# Fitting a helix to an archaeal THUMP domain

How does a binder cover a hydrophobic patch that is ringed with charges? Burying nonpolar side chains is favorable, but any charged group stripped of water along the way needs a new partner. That is the problem posed by our target, a THUMP domain-containing protein from Archaea, at a site where a helix lies beside a strand and a loop.

Here is the target: MDMSGLLITTARGEEFPGKFEAEEILASIGVEARVEETGIKGLLVVEIEKPIEAVRQVSQLVQEKPELFLHTKRYIPLERVVKTDIEDIKNAVEVLLPKIGEKETFRITVEKRHTTLHSRDVIESIAKIVDRKVDLKNPDWIVLIEIFGGRTGVSVIRPNEIVSAVKS

And here is the starting minibinder, 76 residues long: QLTRAEKAEKVKDDALLVAVNTQKEIDAGSPHREEKAAAYGKLKSLMDQLDGKEASPEAVRAEFEKVVADLDRLAQ

Predicted complex (target, then binder):
């Protein structure tokens, strides 16, 4: 069963206060959800129904009230969360592929934590099935693969659909 | 912020994506097959240089971008 949610990063050791901060941030945008620790340092996860809409609202909150973001750093949309396995990841990308128009461009970004899976195997499998033009610098879409242990989030997002509360 | 190992992995990921795309174009019978095959070989060489720590990620990124520019030129 596929789920959608957010991957939320914190500084190492701030996972516990970060959990409550993330829950408060989500509540302020009308999303009642329980944020969970992943067991990976600096990494939280939450199941929510509309991850893209949520990150847009969180992004606005970062701009308006940056002081609320004491422990959490990035809010990353996960459109589908699957088992960390090449076939499951590939199938998730296939489901999301219609978001990319036939004349639109893409790139692939793989972030991995606590896995022996090689990013090259992921990229090779995905690149073979995404029959669209590649543009590394100015893509229309990012095929985002977020591996966190035995689970992987798969999203097809616009470049501005990852929220960072850290100025850089 | 990124370690040198993380920088190298990012360059390899990008190079691999371009290499796979270039191979798909060759298989589809696109023009400039020989030039695209040479670019593919160069991309593989650059990835190998990173695996062998023979060049810095920054130096390989610069060479990689030249290969991309050449491929863009062929696509007109």
């Amino acid at each position: 069963m596929d789920m959608s949610g957010l991957l939320i990063t914190t500084a190492r050791g701030e996972e516990f206060p970060g959990k409550f901060e993330a829950e408060e941030i989500l509540a302020s945008i009308g999303v009642e959800a329980r944020v969970e620790e992943t067991g990976i340092k600096g990494l939280l996860v939450v199941e929510i129904e509309k991850p893209i809409e949520a990150v847009r609202q969180v992004s606005q909150l970062v701009q308006e009230k940056p002081e609320l973001f004491l422990h959490t750093k990035r809010y990353i949309p996960l459109e589908r969360v699957v088992k960390t396995d090449i076939e499951d990841i590939k199938n998730a990308v296939e489901v999301l592929l219609p978001k990319i128009g036939e004349k639109e461009t893409f790139r692939i970004t793989v972030e991995k934590r606590h896995t022996t899976l090689h990013s090259r195997d992921v990229i090779e499998s995905i690149a073979k099935i995404v029959d669209r033009k590649v543009d590394l610098k100015n893509p229309d879409w990012i095929v985002l693969i977020e591996i966190f242990g035995g689970r992987t989030g798969v999203s097809v997002i616009r470049p501005n659909e990852i929220v960072s509360a850290v100025k850089s | 912020q990124l370690t040198r190992a993380e920088k190298a992995e990012k360059v390899k990921d990008d190079a691999l994506l371009v290499a796979v795309n270039t191979q798909k174009e060759i298989d589809a019978g696109s023009p400039h097959r020989e030039e695209k095959a040479a670019a593919y070989g160069k991309l593989k060489s650059l990835m190998d240089q990173l695996d062998g720590k023979e060049a810095s990620p920054e130096a390989v990124r610069a060479e990689f971008e030249k290969v991309v520019a050449d491929l863009d030129r062929l696509a007109q």

Every structure and binding verdict here comes from computation, not from experiment.

The binder's first helix does most of the work. L16, L17, V18 and V20 supply its nonpolar contacts, while E9, K10 and D14 pair with the target's K112, E111 and R107. Throughout, residues numbered above 100 belong to the target, and the rest to the binder. Each trial is compared with the parent sequence, meaning the best design so far.

## Trial 1: D14A/V18I

We begin with D14A/V18I, which ranks worse. Alanine gives up the salt bridge from D14 to the target's R107 and most of the contact with L136, while isoleucine at 18 rests against L136 as valine does. The missing charge pair is the likelier cause, though the changes are not tested separately.

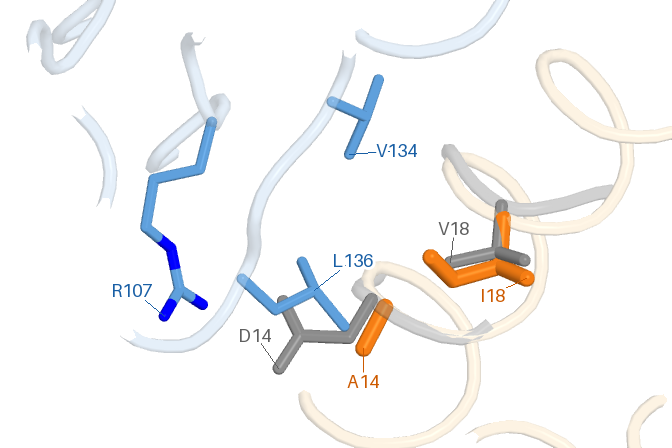
D14A/V18I near target R107, V134 and L136, with old side chains in gray, new ones in orange and target residues in blue. Throughout, dashed lines are the polar contacts of just the one model drawn; the text counts only contacts that most of the models share.

## Trial 2: D13W/D14E

D13W/D14E is predicted to bind far worse. Glutamate preserves the bridge to R107, but tryptophan trades a hydrogen bond to S119 for packing along the target's helix. The binder's E9 and K10 both lose their salt bridges, so the larger side chains may be displacing that end of the first helix.

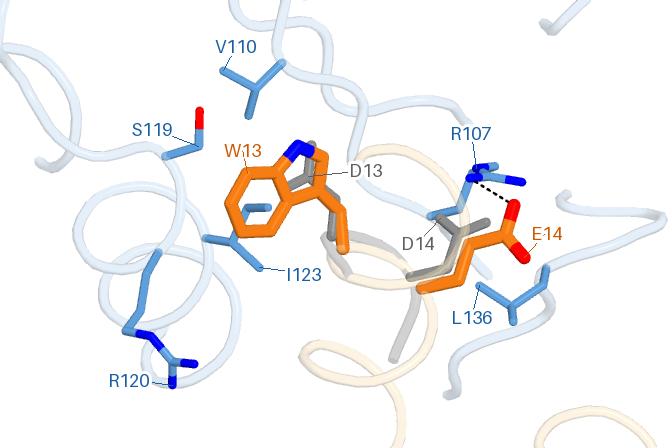
D13W/D14E with target R107, S119, R120, I123 and L136.

## Trial 3: D13Y

Now take D13Y alone: predicted affinity is lower. Tyrosine still hydrogen-bonds to S119 and touches I123, so locally little seems amiss. One turn away, however, E9 loses its bridge to the target's K112. Perhaps the ring fits only at a cost to its neighbors.

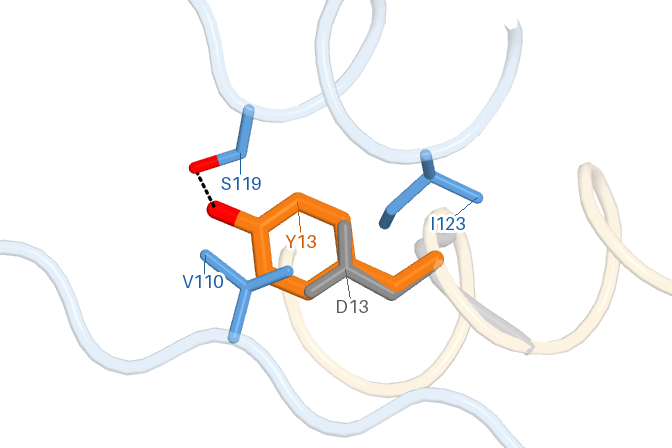
D13Y beside target V110, S119 and I123.

## Trial 4: D14V/L17M

With D14V/L17M, the design ranks far worse. In the parent sequence, L17 nestles among the target's F106, R107, I108 and V134, and D14 pairs with R107. Valine cannot form that pair, and methionine is more flexible than leucine. But the variant cannot be placed reliably on the target, so we have no new contacts to inspect.

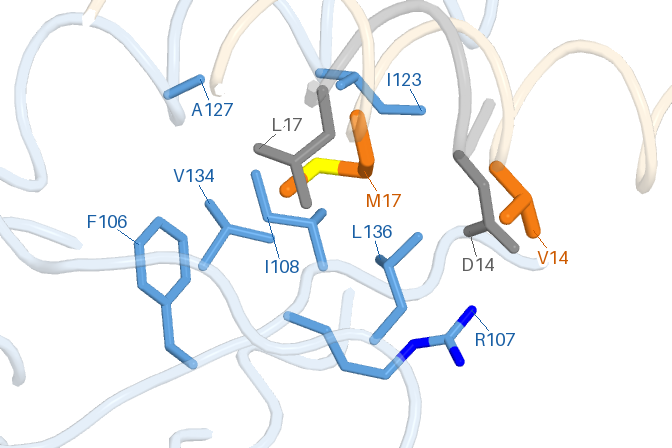
D14V/L17M with target F106, R107, I108, V134 and L136.

## Trial 5: D13L/A37V

D13L/A37V is predicted to be harmful. Leucine lies against S119 and I123 but cannot make aspartate's hydrogen bond, and the E9 bridge to K112 disappears again. Position 37, in the second helix, makes no lasting contact either way, which points suspicion toward 13.

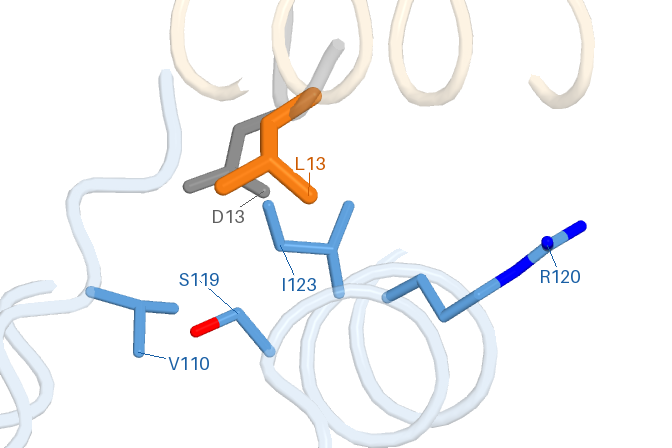
D13L among target V110, S119, R120 and I123.

## Trial 6: D13Y/N21Y

Under D13Y/N21Y, the modelled interaction gets much weaker. Y13 keeps the hydrogen bond to S119 and reaches V110, while Y21 adds R132 to the existing contact with V134 in the target's loop. These contacts do not explain the drop. Notice that touching more residues need not improve a design.

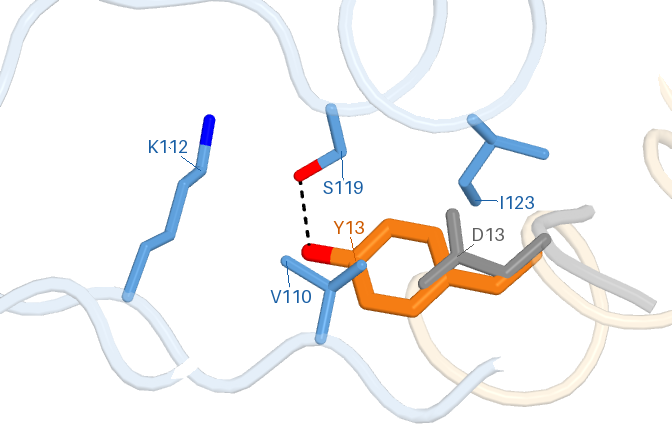
D13Y with target V110, K112, S119 and I123.

## Trial 7: K12Y/K36L

Next comes K12Y/K36L, which ranks better. Lysine 12 has no stable partner on the target, whereas tyrosine lies against R120 and hydrogen-bonds to it. The binder's D51 also gains a bridge to R120, and D13 settles against S119. Removing a positive charge plausibly makes this region more welcoming to arginine. Position 36 stays out of contact, though we cannot exclude a contribution. Both changes enter the parent sequence.

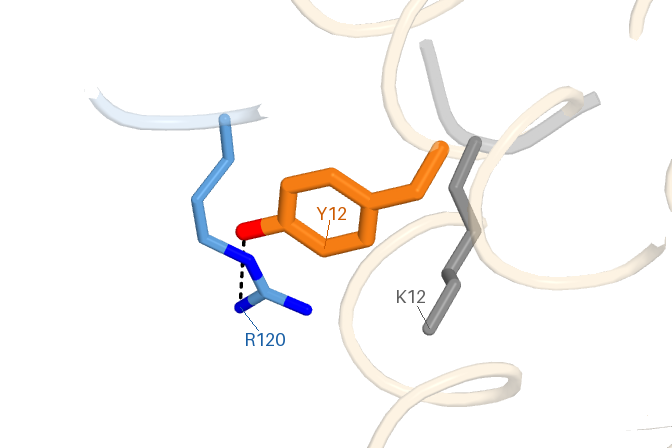
K12Y beside target R120.

## Trial 8: E9I/Y12F

E9I/Y12F is predicted to be harmless, with no real gain either. Isoleucine loses the bridge to K112 and the hydrogen bond to S119. Phenylalanine loses the hydrogen bond to R120 but keeps the packing. This suggests that the ring matters more than its hydroxyl, and that losing the E9 bridge cannot by itself explain the earlier setbacks. The parent sequence stays as it is.

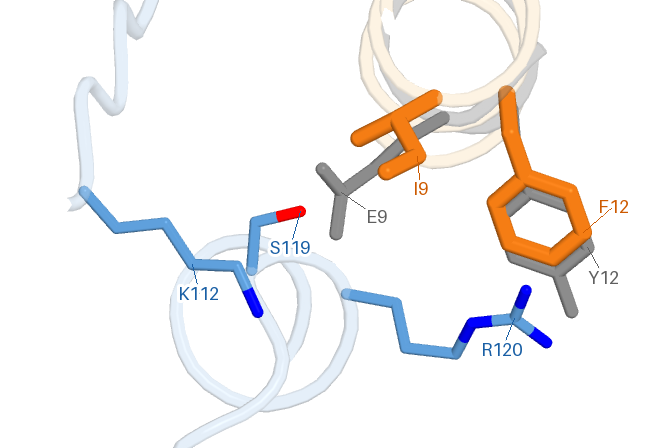
E9I/Y12F with target K112, S119 and R120.

## Trial 9: L16Y/L17Y

For L16Y/L17Y, predicted affinity is far lower. The two leucines cover the middle of the site, L16 on the target's helix and L17 on its strand and loop. With tyrosines, no dependable binding arrangement emerges. Two bulky rings with polar tips may be more than this space accommodates.

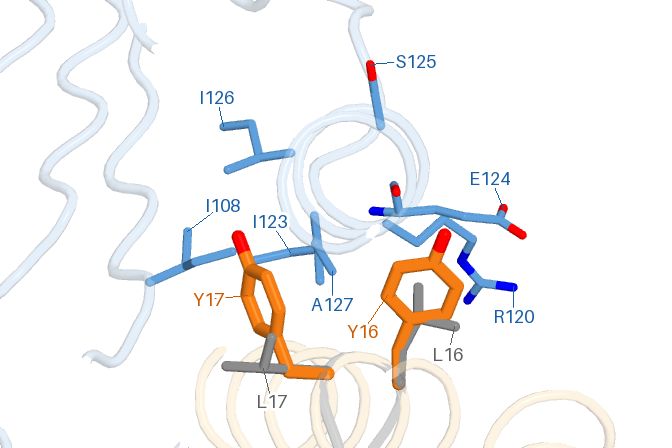
L16Y/L17Y superimposed on the parent sequence's pose, with target I108, R120, I123, E124 and A127.

## Trial 10: K10Y/D51E

K10Y/D51E is predicted to bind worse. Glutamate at 51 retains the bridge to R120, but tyrosine at 10 replaces a salt bridge to the target's E111 with a hydrogen bond. A reasonable inference is that E111 prefers a positive partner.

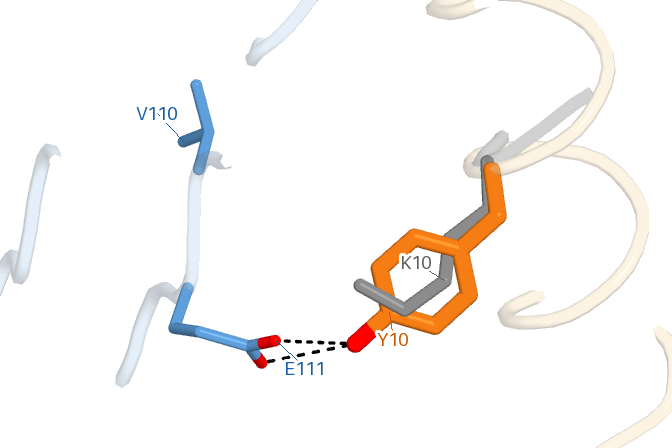
K10Y near target V110 and E111.

## Trial 11: L16V/D48R

With L16V/D48R, the modelled interaction gets stronger. Leucine 16 touches R120, I123 and E124, while the smaller valine touches only E124. Meanwhile, D13 gains a hydrogen bond to the backbone of R120, so trimming the side chain may let the helices settle together. Position 48 has no persistent contact before or after, and the credit cannot be divided. We carry both changes forward.

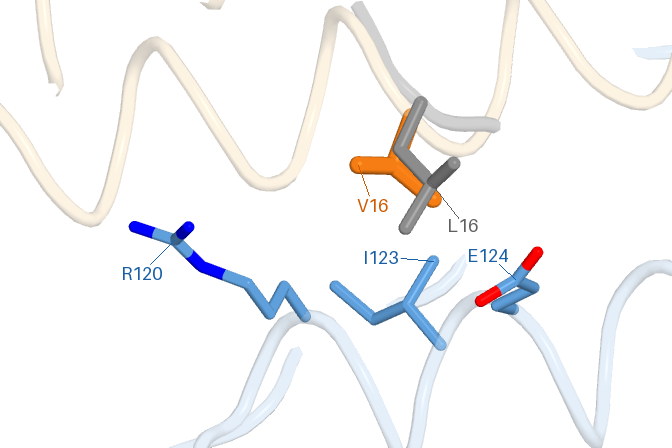
L16V with target R120, I123 and E124.

## Trial 12: Y12R/N21F

Y12R/N21F ranks about the same and is not kept. Phenylalanine extends the contact at 21 from V134 to F106 and A127. Arginine still lies against the target's R120, but brings like charges together, and D13 loses its backbone hydrogen bond. Gains and losses may simply cancel.

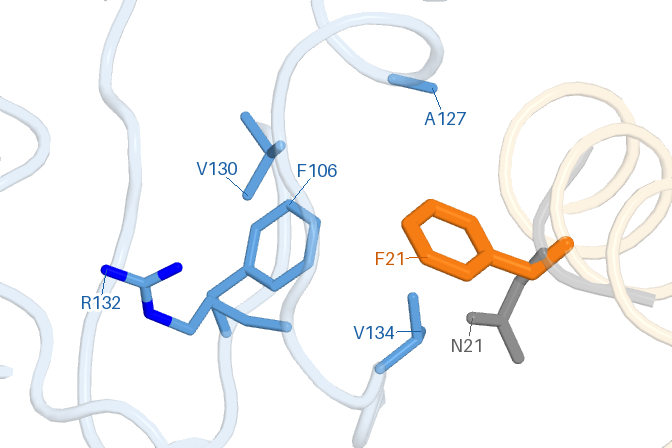
N21F among target F106, A127, V130, R132 and V134.

## Trial 13: E9D/L17F

The pair E9D/L17F is predicted to be very harmful. The shorter acid at 9 no longer reaches K112 or S119. Phenylalanine keeps leucine's partners and adds I123, A127 and L136, and the binder's E65 finds K137. Since trial 8 tolerates losing the E9 bonds, crowding at 17 is the more plausible cause.

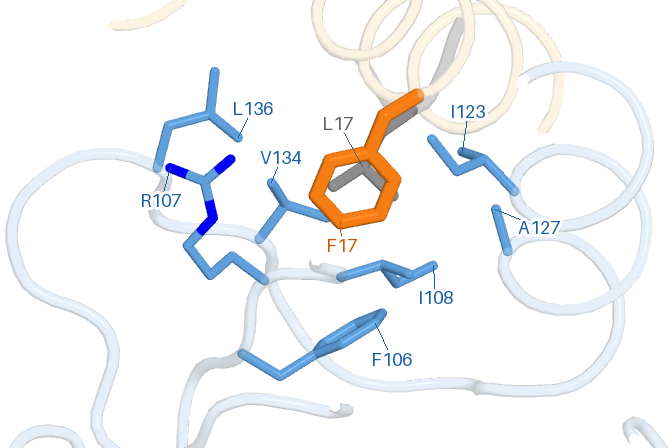
L17F surrounded by target F106, R107, I108, I123, A127, V134 and L136.

## Trial 14: D13E/D51N

Predicted affinity is lower for D13E/D51N. Glutamate keeps the hydrogen bond to S119 but loses the one to the R120 backbone, and E9 parts from K112. Asparagine reduces the salt bridge with R120 to a hydrogen bond. Both changes cost an interaction with that arginine, so either could be responsible.

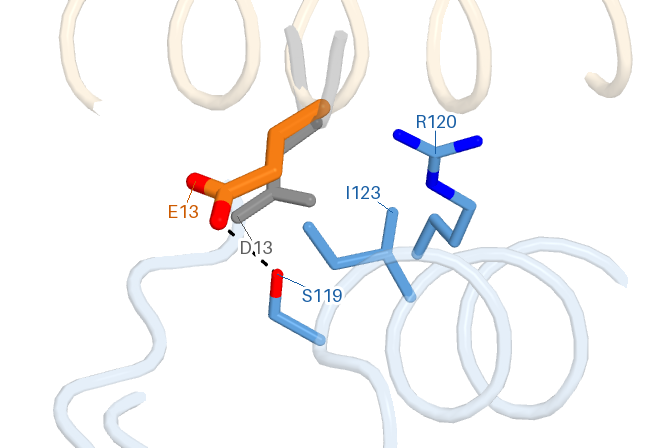
D13E beside target S119, R120 and I123.

## Trial 15: K10E/F64I

K10E/F64I ranks worse. Reversing the charge at 10 removes the bridge to E111 and a hydrogen bond to the V110 backbone, in keeping with trial 10. But isoleucine at 64, in the third helix, also just grazes the L136 that phenylalanine covers, and D13 loses its bond to R120, so the cost may be shared.

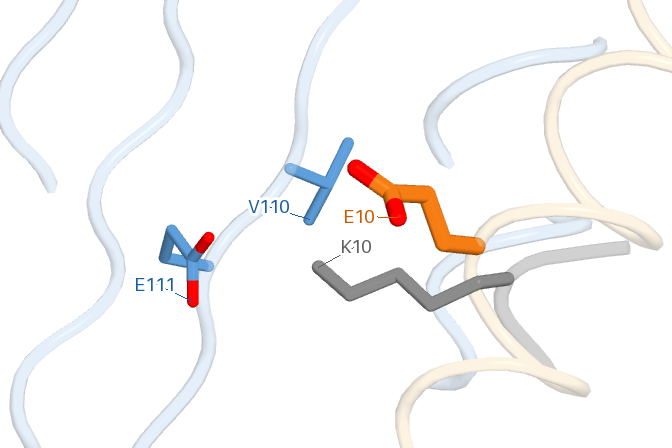
K10E near target V110 and E111.

## Trial 16: D13L/L17Q

D13L/L17Q leaves predicted affinity about level, and the parent sequence stands. Leucine forfeits the hydrogen bonds of D13. Glutamine gives up contact with F106, R107 and V134, but touches I123 and L136 and hydrogen-bonds to the backbone of I108. Nearby, E9 switches to R120, and N21 bonds to the backbone of R132. A polar residue can apparently sit at 17 when it finds a partner, perhaps offsetting the losses at 13.

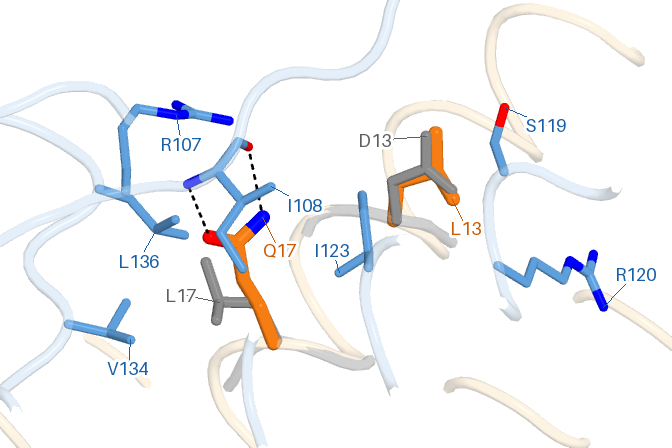
D13L/L17Q with target I108, S119, R120, I123, V134 and L136.

## Trial 17: N21E

N21E is predicted to bind better. Asparagine only rests against the target's V134. Glutamate keeps that contact, accepts a hydrogen bond from the V134 backbone and forms a salt bridge with K133. This single change earns the credit, probably because its reach and charge both suit the loop, and it is kept.

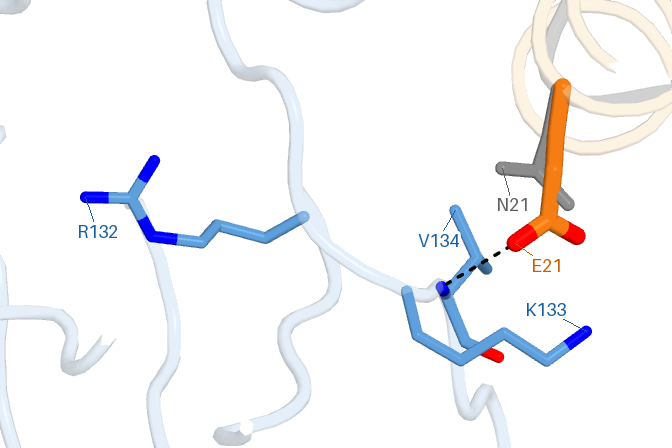
N21E with target R132, K133 and V134.

## What this target wants

The best design overall carries K12Y/L16V/N21E/K36L/D48R. It ranks far better than the start, and its interface is predicted with confidence.

Its sequence is: QLTRAEKAEKVYDDAVLVAVETQKEIDAGSPHREELAAAYGKLKSLMRQLDGKEASPEAVRAEFEKVVADLDRLAQ

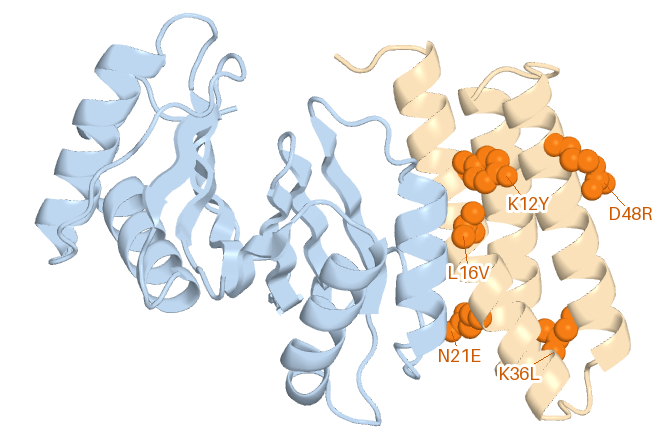
The final complex, with the target in pale blue, the binder in pale orange and side chains that differ from the start as orange spheres.

The predictions favor a helix with modestly sized side chains at its center: leucine at 17 against the target's strand, and valines at 16 and 20 against its helix. V18 and F64 cover the target's L136. Aspartate is preferred at 13, where it bonds to both S119 and the R120 backbone. Its replacement breaks even only when leucine there accompanies glutamine at 17.

Around that center, the predictions favor complementary charges: lysine at 10 for the target's E111, an acid at 14 for R107, glutamate at 21 alongside E25 for K133, and an acid at 51 with an aromatic ring at 12 for R120. The charge at 9 appears more negotiable.

They argue against removing the charges at 10 and 14, and against aromatic rings at 13 or 17, since every variant carrying one ranks worse or far worse. Many of these lessons rest on paired changes, but together they suggest keeping the center compact and giving the surrounding charges suitable partners.